# Tuning a nanobody against a molybdopterin synthase sulfur carrier subunit

The surface this nanobody covers centers on the exposed side of a helix, with a strand edge and a short loop on one flank and another loop on the other. It belongs to the sulfur carrier subunit of molybdopterin synthase from Nitrososphaerota, possibly represented here by a single domain. All structures and outcomes come from computation, and none was measured experimentally.

Target: MITVKTKYYAYLRELTGIREEEITLSEGATVLTLIEYLVKKYGASFKSYILADNMGLKPSIVIAINGVKISDDPLNRRLRDGDTLVILPPISGGVNV

Starting nanobody: EVQLVESGGGVVQPGGSLRLSCAASGSISDDNVMAWYRQAPGKQRELVALIRDEDPPFSADSVKGRFTISRVNAKDTVYLQMNSLRPEDTALYYCYMFQYSPRRAELYWGQGTLVTVSS

Predicted starting complex, target first:
């Protein structure tokens, strides 16, 4: 098992109700694994905010791991024990949340 | 514990079709996320397709329009229809099942079925 930390900013803090959390994942987990867990945990509002109509990640959503933005194929990126993942939503009036 | 067993792999010529099957040892439902991954020699494992809930199926850009995931919950089976196969599709194909747990993500992987696309 691996443990990763997720950090939430802007409207994602409202949707999750927290600033960050630690999540336990099976070995070999990817960003997709983490996203599917969060979608199940936080429900339809979270899902519709980060997933596109084709059910992949919205292009406007930015994923960073350990401070490094993942620009190419983020859903396939493997996670390692101790990774910090940041989900940055589209900037749309959410600065004051 | 859920066991996933893939079948349907084999050798096929470019332009051909295959249908992969994944049988689950337990019941599957719309609450489970089911997917297919593949891994070519020397490459990272990559997502090919997934299906969740009542959502439309998702296919990765590399196979969009050619591969389609489907599931028949009454048979506890997930399929990958592979059309217009290319040599770069040669890989070990894995079935994947995600189950939500309140404190952790639970994953189940099959052992893989080999697809070889060559003349």
């Amino acid at each position: 098992m691996i443990t990763v930390k997720t950090k939430y900013y802007a409207y994602l803090r409202e949707l999750t109700g927290i600033r960050e959390e630690e999540i336990t994942l099976s070995e070999g987990a990817t960003v997709l694994t983490l996203i599917e867990y969060l979608v199940k945990k936080y429900g339809a509002s979270f899902k519709s905010y980060i997933l596109a109509d084709n059910m992949g990640l919205k292009p406007s959503i930015v994923i960073a791991i350990n401070g490094v933005k993942i620009s190419d194929d983020p859903l396939n990126r493997r996670l390692r024990d101790g990774d910090t993942l940041v989900i940055l939503p589209p900037i749309s009036g959410g600065v004051n949340v | 514990e859920v066991q996933l067993v893939e079948s349907g792999g084999g050798v096929v010529q470019p332009g051909g079709s295959l249908r992969l099957s994944c049988a689950a040892s337990g019941s599957i439902s719309d609450d489970n996320v089911m997917a297919w991954y593949r891994q070519a020699p020397g490459k990272q494992r990559e997502l090919v397709a997934l299906i969740r809930d009542e959502d439309p199926p998702f296919s990765a850009d590399s196979v969009k329009g050619r591969f389609t995931i489907s599931r028949v919950n009454a048979k506890d089976t997930v399929y990958l229809q592979m059309n217009s196969l290319r040599p770069e599709d040669t890989a070990l194909y894995y079935c994947y099942m995600f189950q939500y747990s309140p404190r952790r993500a639970e994953l189940y992987w099959g052992q893989g079925t080999l697809v070889t696309v060559s003349s």

Residues are numbered sequentially along each chain, without an antibody numbering scheme. Each round mutates the nanobody and compares the result with the reference, the best design so far.

## Round 1: Phe58→Gly/Leu107→His

What happens when CDR2 loses a ring and CDR3 gains one? Predicted affinity falls. In the reference, Phe58 lies against the target's Asn54, Met55 and Gly56, while Leu107 rests on its Ser26, Ala29 and Thr33. The variant has no reliable modelled position. Lost nonpolar contact could be responsible, but the two mutations cannot be judged separately.

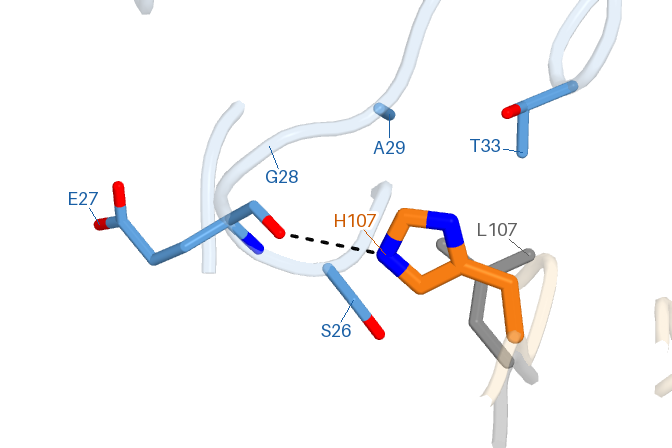
Leu107→His near target Ser26, Glu27, Gly28, Ala29 and Thr33, with the old side chain gray, the new one orange and the target's residues blue. Dashes in these pictures mark polar contacts in a single prediction; some don't hold up in repeat predictions, and the text doesn't count them.

## Round 2: Asp31→Leu

Can CDR1 trade an acid for a hydrophobic side chain? Predicted binding is reduced, and the arrangement of the complex becomes uncertain. Asp31 hydrogen-bonds to the target's Lys40 through its backbone, which leucine could also do. The cost may instead come from removing a negative charge near that lysine.

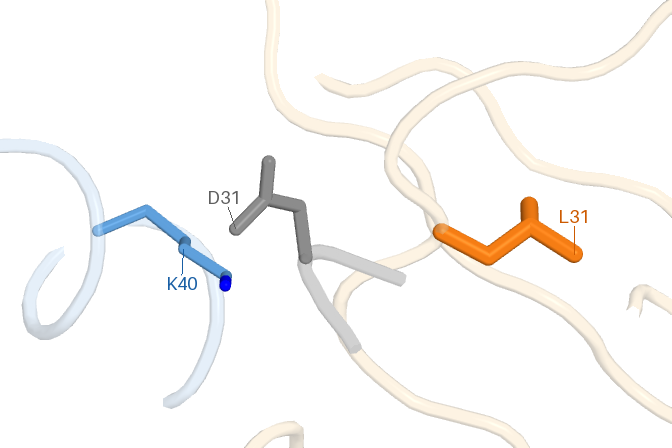
Asp31→Leu beside target Lys40, with the variant laid onto the earlier design's pose.

## Round 3: Pro56→Ser/Phe98→Ile/Tyr100→Phe

How does the design respond to losing a CDR2 proline and trimming two CDR3 aromatics? The result is a large predicted gain, and this variant becomes the reference.

On the target's helix, Phe98 covered Glu36 and Tyr37, whereas Ile98 sits against Thr33 and Glu36. Tyr100 met Tyr37, Lys40 and Lys41, whereas Phe100 meets Glu36, Tyr37 and Lys40. Pro56 only grazed target Met55, and Ser56 has no lasting partner. The backbone of nanobody Arg103 gains hydrogen bonds to target Thr24 and Tyr37, while nanobody Asp31, Leu47 and Arg52 lose hydrogen bonds.

The trimmed side chains may let CDR3 settle better against the helix and strand, though no single mutation can be credited.

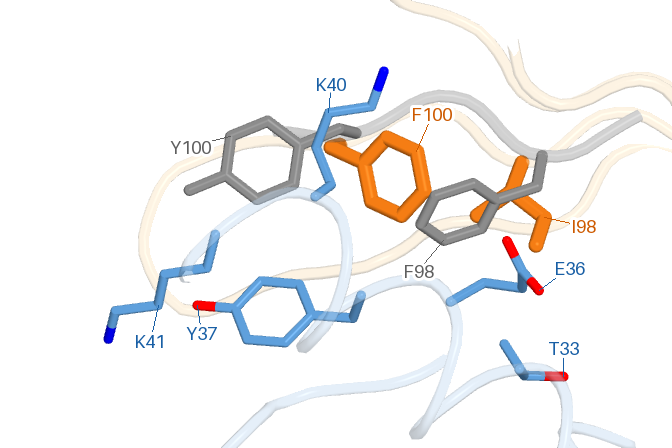
Tyr100→Phe and Phe98→Ile with target Thr33, Glu36, Tyr37, Lys40 and Lys41.

## Round 4: Arg52→Met/Phe58→Gln

Will CDR2 accept methionine for arginine and an amide for a ring? By the model, this variant is far less likely to bind, and its placement is unclear. Arg52 forms a salt bridge with target Glu36, and Phe58 contacts target Asn54 and Met55. Methionine would remove a possible repulsion from target Lys47, but it also gives up the salt bridge, a plausible contributor to the loss.

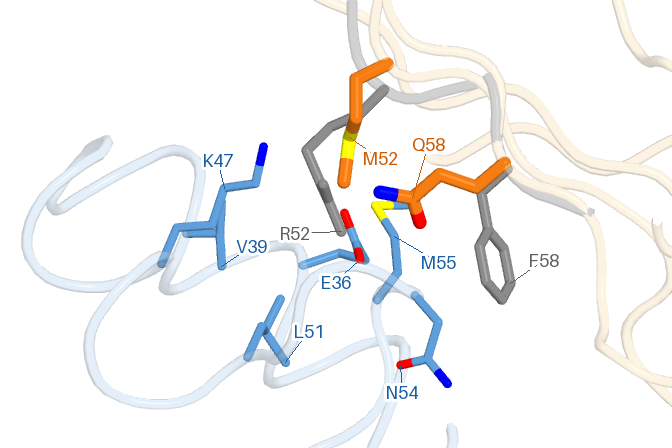
Arg52→Met and Phe58→Gln laid onto the earlier design's pose, near target Glu36, Val39, Lys47, Leu51, Asn54 and Met55.

## Round 5: Arg103→Pro/Arg104→Leu

What follows from replacing both CDR3 arginines? Predicted affinity falls sharply, with no dependable model of the complex. Arg103 uses its backbone to bond with target Thr24 and Tyr37, and Arg104 leans on target Met1. Proline lacks an amide hydrogen and restricts the backbone, so it may disrupt the pairing with the strand. The leucine's share is unknown.

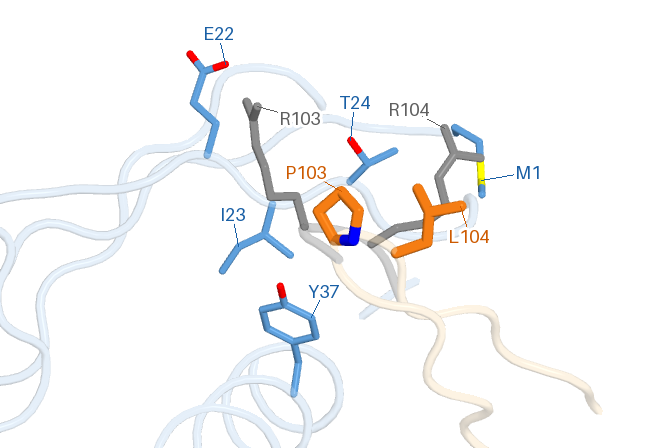
Arg103→Pro and Arg104→Leu with target Met1, Glu22, Ile23, Thr24 and Tyr37.

## Round 6: Ile98→Gln/Phe100→Tyr/Leu107→Phe

How does CDR3 fare with two more polar side chains and a bulkier one? The predicted loss is large, and no clear binding arrangement emerges. Ile98 and Phe100 cover the target helix from Thr33 to Lys40, and Leu107 fits beside target Ser26, Ala29 and Thr33. The new amide and hydroxyl may be costly to bury, or the added ring may crowd the loop.

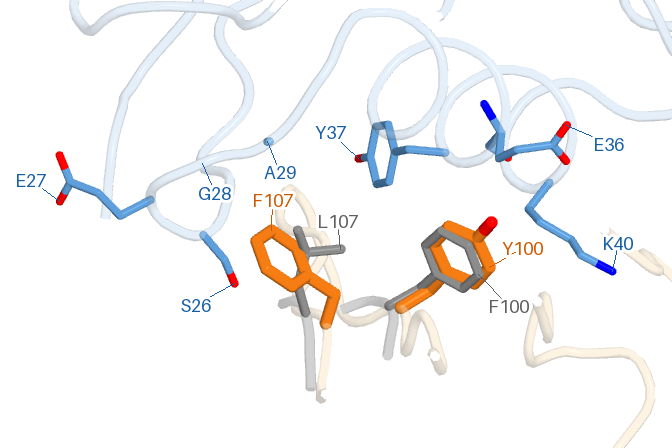
Leu107→Phe and Phe100→Tyr near target Ser26 to Ala29, Glu36, Tyr37 and Lys40.

## Round 7: Arg104→Val/Ala105→Tyr/Leu107→Thr

Can this stretch of CDR3 take two β-branched residues and a tyrosine? Predicted binding is greatly reduced, leaving the nanobody's position unresolved. Between Arg104 on target Met1 and Leu107 at the short loop, Ala105 pairs backbone to backbone with target Thr24 and Ser26 and rests against Tyr37. A tyrosine may not fit there, although the shorter neighbors could also lose contact.

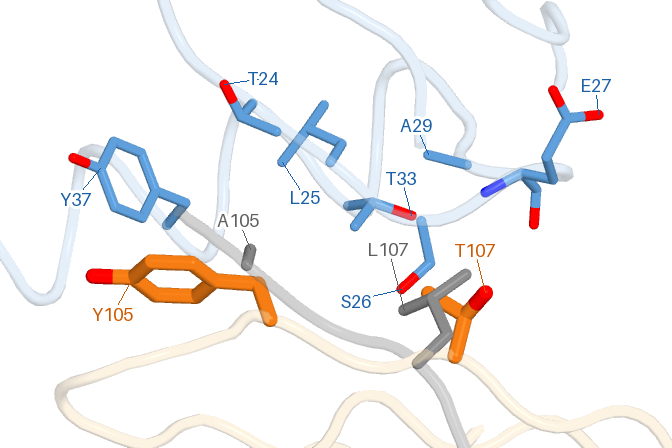
Ala105→Tyr and Leu107→Thr with target Thr24 to Glu27, Ala29, Thr33 and Tyr37.

## Round 8: Leu107→His

What does this CDR3 histidine do alone? Predicted affinity drops steeply, and the model cannot place the variant with confidence. Leu107 offers a backbone hydrogen bond to target Ser26 and nonpolar contact with Ala29 and Thr33. In this reference, a flat, polar ring appears to be a poor substitute, though the contacts do not show why.

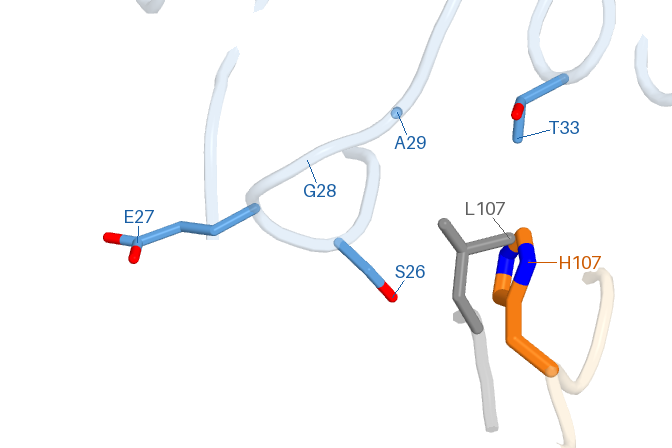
Leu107→His beside target Ser26, Glu27, Gly28, Ala29 and Thr33.

## Round 9: Ala105→Tyr

And what does the CDR3 tyrosine do alone? It brings a large predicted loss and an uncertain complex. The methyl group of Ala105 sits against target Tyr37 while its backbone holds Thr24 and Ser26. A large ring would probably push the chains apart where they need to pair. This mutation could suffice to explain round 7.

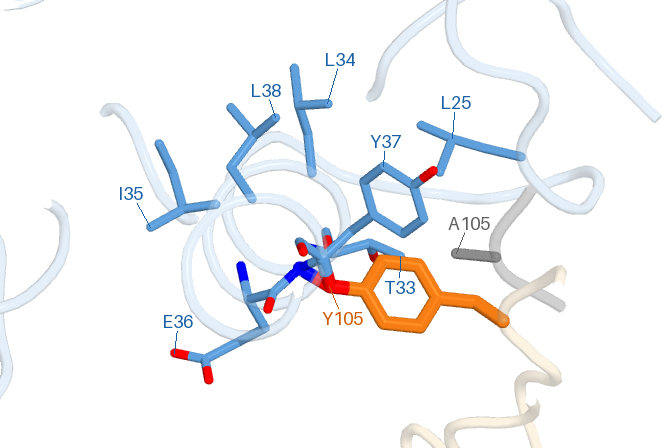
Ala105→Tyr with target Leu25 and Thr33 to Leu38.

## Round 10: Phe58→Ser/Ala105→Leu

How about a serine in CDR2 with a leucine in CDR3? The model rates this variant much less likely to bind and gives it no settled position. Serine removes the ring lying on target Asn54 and Met55, and leucine adds bulk beside target Tyr37. Crowding at position 105 would agree with round 9, but it is not isolated here.

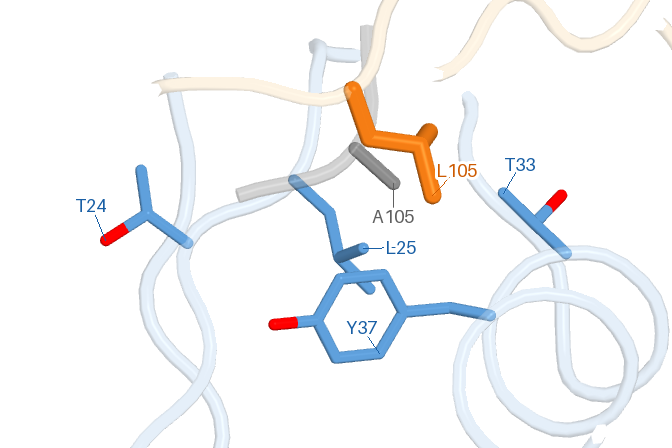
Ala105→Leu near target Thr24, Leu25, Thr33 and Tyr37.

## Round 11: Asp31→Glu/Ser101→Gln/Glu106→Tyr

What comes of three larger side chains across CDR1 and CDR3? Predicted binding is essentially unchanged, so the reference stays. Like the residues they replace, Glu31 only brushes target Lys40 and Gln101 only brushes target Tyr37. Tyr106 makes fuller contact with target Met1 than Glu106 did, but nanobody Arg104 loses Met1 and Ala105 loses Tyr37. These shifts may cancel out.

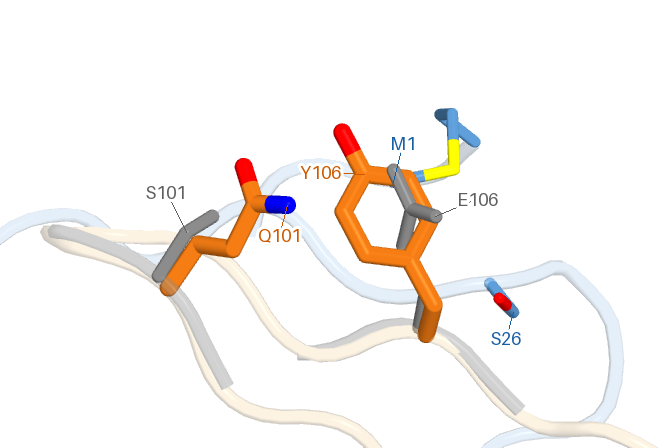
Glu106→Tyr and Ser101→Gln, with target Met1 and Ser26.

## Round 12: Phe58→Leu/Ala105→Trp

Does leucine in CDR2 go well with tryptophan in CDR3? Predicted affinity falls a long way, and the modelled placement is unreliable. Leucine keeps a hydrophobic group for the site beside target Asn54 and Met55. Tryptophan is the more drastic change and the likelier cause, since it must fit where alanine meets target Thr24, Ser26 and Tyr37.

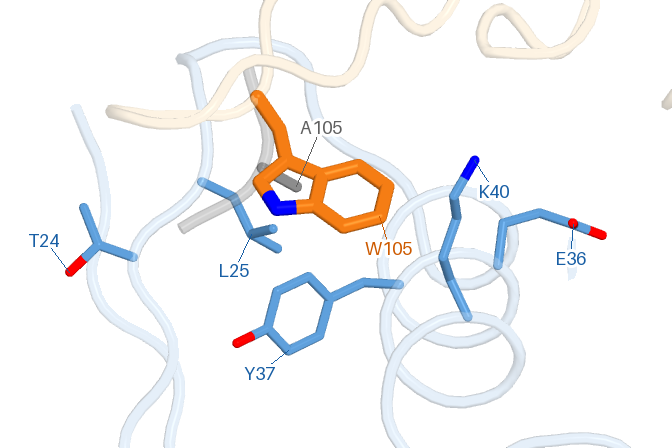
Ala105→Trp with target Thr24, Leu25, Glu36, Tyr37 and Lys40.

## Round 13: Pro57→Ser/Leu107→His

What if the CDR3 histidine comes with a serine in CDR2? Predicted binding is improved, and both mutations enter the reference.

His107 keeps the backbone hydrogen bond to target Ser26 and the contact with Ala29. It gives up Thr33, but reaches Gly28 and hydrogen-bonds to the backbone of Glu27, which leucine's side chain cannot do. Neither Pro57 nor Ser57 has a steady target partner, yet neighboring Ser56 now bonds to target Lys47.

Pro57→Ser is the only difference from round 8, so it changes how the histidine variant fares, perhaps by letting CDR2 adjust. Its effect without the histidine is untested.

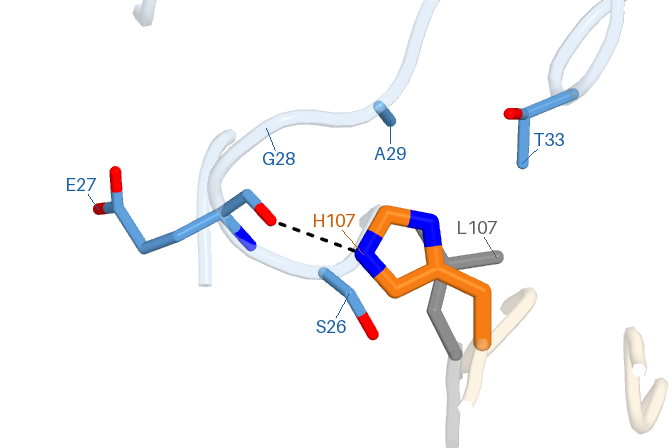
Leu107→His with target Ser26, Glu27, Gly28, Ala29 and Thr33.

## Round 14: Phe58→Gly

What does removing this CDR2 side chain do now? Predicted affinity rises, and Gly58 is carried forward.

Phe58 spanned target Asp53 to Gly56, whereas glycine merely skims Asn54 and Met55. Other nanobody residues make up the contact: framework Leu47 settles on Met55, Arg52 bonds to the backbone of Asn54, and the Ser57 backbone also bonds to Asn54. The extra room and flexibility may let them approach. Round 1 included the same glycine and histidine, so the benefit seems to depend on the other mutations adopted since.

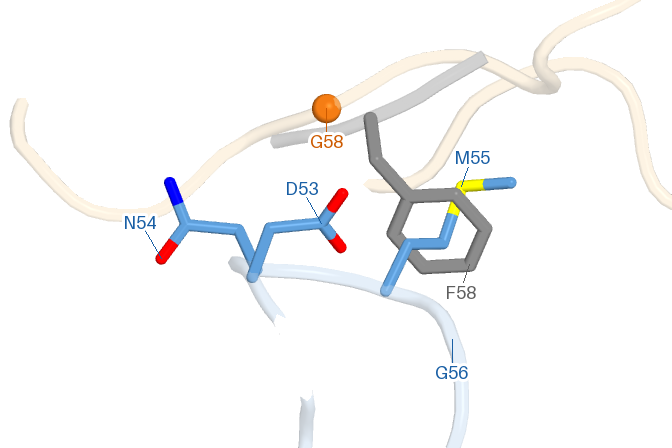
Phe58→Gly beside target Asp53, Asn54, Met55 and Gly56.

## Round 15: Ser57→Gly/Pro102→Ile/Ala105→Phe

Can CDR2 take another glycine while CDR3 gains hydrophobic bulk? Predicted binding is much reduced, with no trustworthy complex. The Ser57 backbone bonds to target Asn54, and Pro102 lies at the fringe of target Tyr37. Replacing them could loosen both loops, while Phe105 again puts a large group into the close fit beside the target's strand.

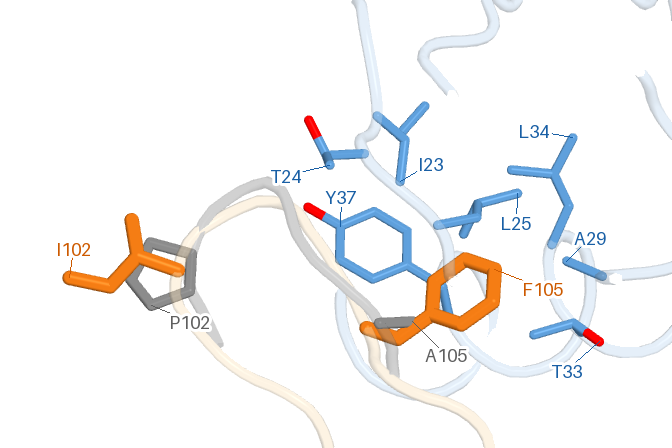
Ala105→Phe and Pro102→Ile laid onto the earlier design's pose, near target Ile23 to Leu25, Ala29, Thr33, Leu34 and Tyr37.

## Round 16: Ser56→Asp/Ser59→Ala

What if two CDR2 serines become an acid and an alanine? A large predicted loss follows, and the binding arrangement is left in doubt. Ser56 hydrogen-bonds to target Lys47, and Ser59 has only a glancing contact with target Met55. Aspartate might be expected to suit a lysine, so these contacts do not explain the result.

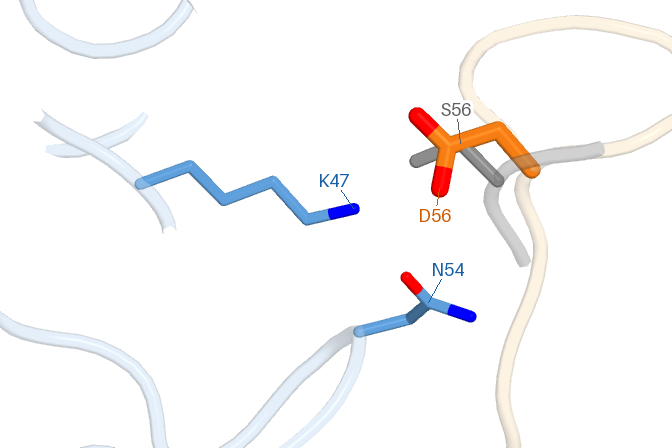
Ser56→Asp laid onto the earlier design's pose, with target Lys47 and Asn54.

## Round 17: Asp31→Lys/Leu50→Phe/Ser101→Pro

How does a mutation in each CDR play out? By the model, binding becomes far less likely, and no firm placement is found. Leu50 nestles among target Leu32, Glu36 and Met55, where a ring may be too large. Lys31 could repel nearby target Lys40, and Pro101 could distort CDR3 near target Tyr37. Any of these might contribute.

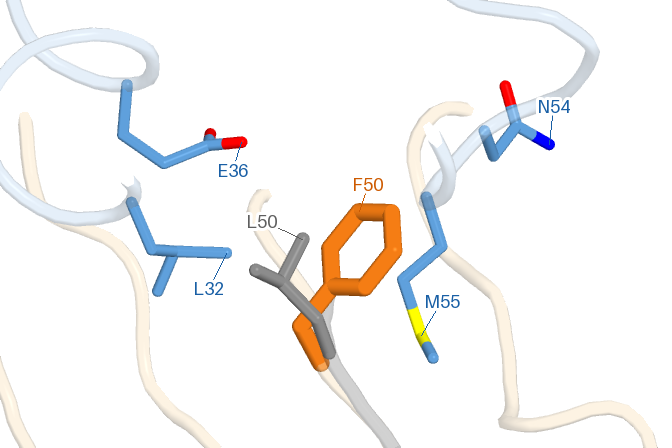
Leu50→Phe laid onto the earlier design's pose, among target Leu32, Glu36, Asn54 and Met55.

## Round 18: Gly58→Ile/Ser101→Asp/Ala105→Gly

What about more bulk in CDR2, with an acid and a glycine in CDR3? Predicted affinity falls heavily, and the complex is poorly defined. Isoleucine refills the space near target Asn54 and Met55, and aspartate adds charge near target Tyr37. Glycine removes the methyl group that meets that tyrosine and may loosen the backbone pairing. The effects cannot be separated.

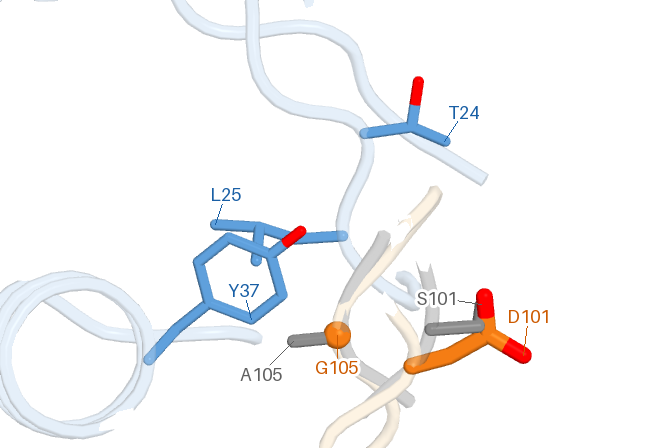
Ala105→Gly and Ser101→Asp, with target Thr24, Leu25 and Tyr37.

## The resulting design

The best design is the one from round 14, carrying Pro56→Ser/Pro57→Ser/Phe58→Gly/Phe98→Ile/Tyr100→Phe/Leu107→His. Its predicted binding is far better than that of the starting nanobody, and its interface is modelled with confidence.

Final nanobody: EVQLVESGGGVVQPGGSLRLSCAASGSISDDNVMAWYRQAPGKQRELVALIRDEDSSGSADSVKGRFTISRVNAKDTVYLQMNSLRPEDTALYYCYMIQFSPRRAEHYWGQGTLVTVSS

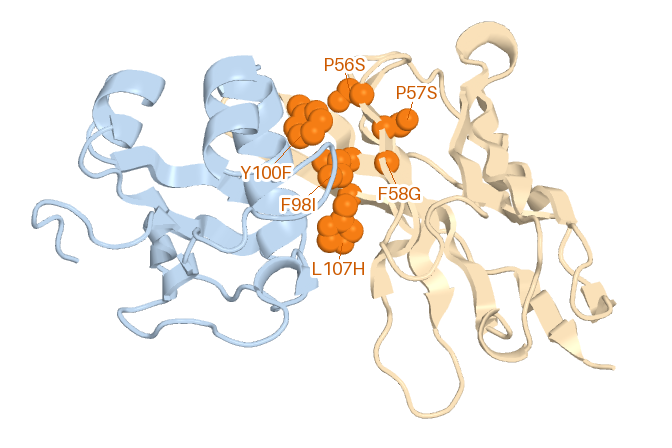
The whole final complex, with the target pale blue, the nanobody pale orange and the side chains that differ from the start as orange spheres.

## What this target wants from a binder

On the target helix, the predictions favor nonpolar cover for Thr33, Glu36, Tyr37 and Lys40, supplied by nanobody Ile98 and Phe100. Nanobody Arg52 provides a salt bridge to Glu36, and Leu50 fits among target Leu32, Glu36 and Met55.

Along target Thr24 to Ser26, they favor backbone pairing from nanobody positions 103, 105 and 107. Alanine suits position 105: every variant replacing it shows a large predicted loss, though only tyrosine is tested alone.

Near target Lys47, Asn54 and Met55, they favor the small, flexible run of Ser56, Ser57 and Gly58 in CDR2. His107 adds a hydrogen bond to the backbone of target Glu27, but is favored only in designs that also carry Ser57.

The predictions argue against bulk at nanobody position 105 and leucine at 31. Less certainly, because these mutations come in groups, they discourage proline at 103, removal of Arg52 and polar replacements at 98 and 100. Mutations at 58 and 107 should be judged in the design that will carry them, since their predicted effects appear to depend on the rest of the sequence.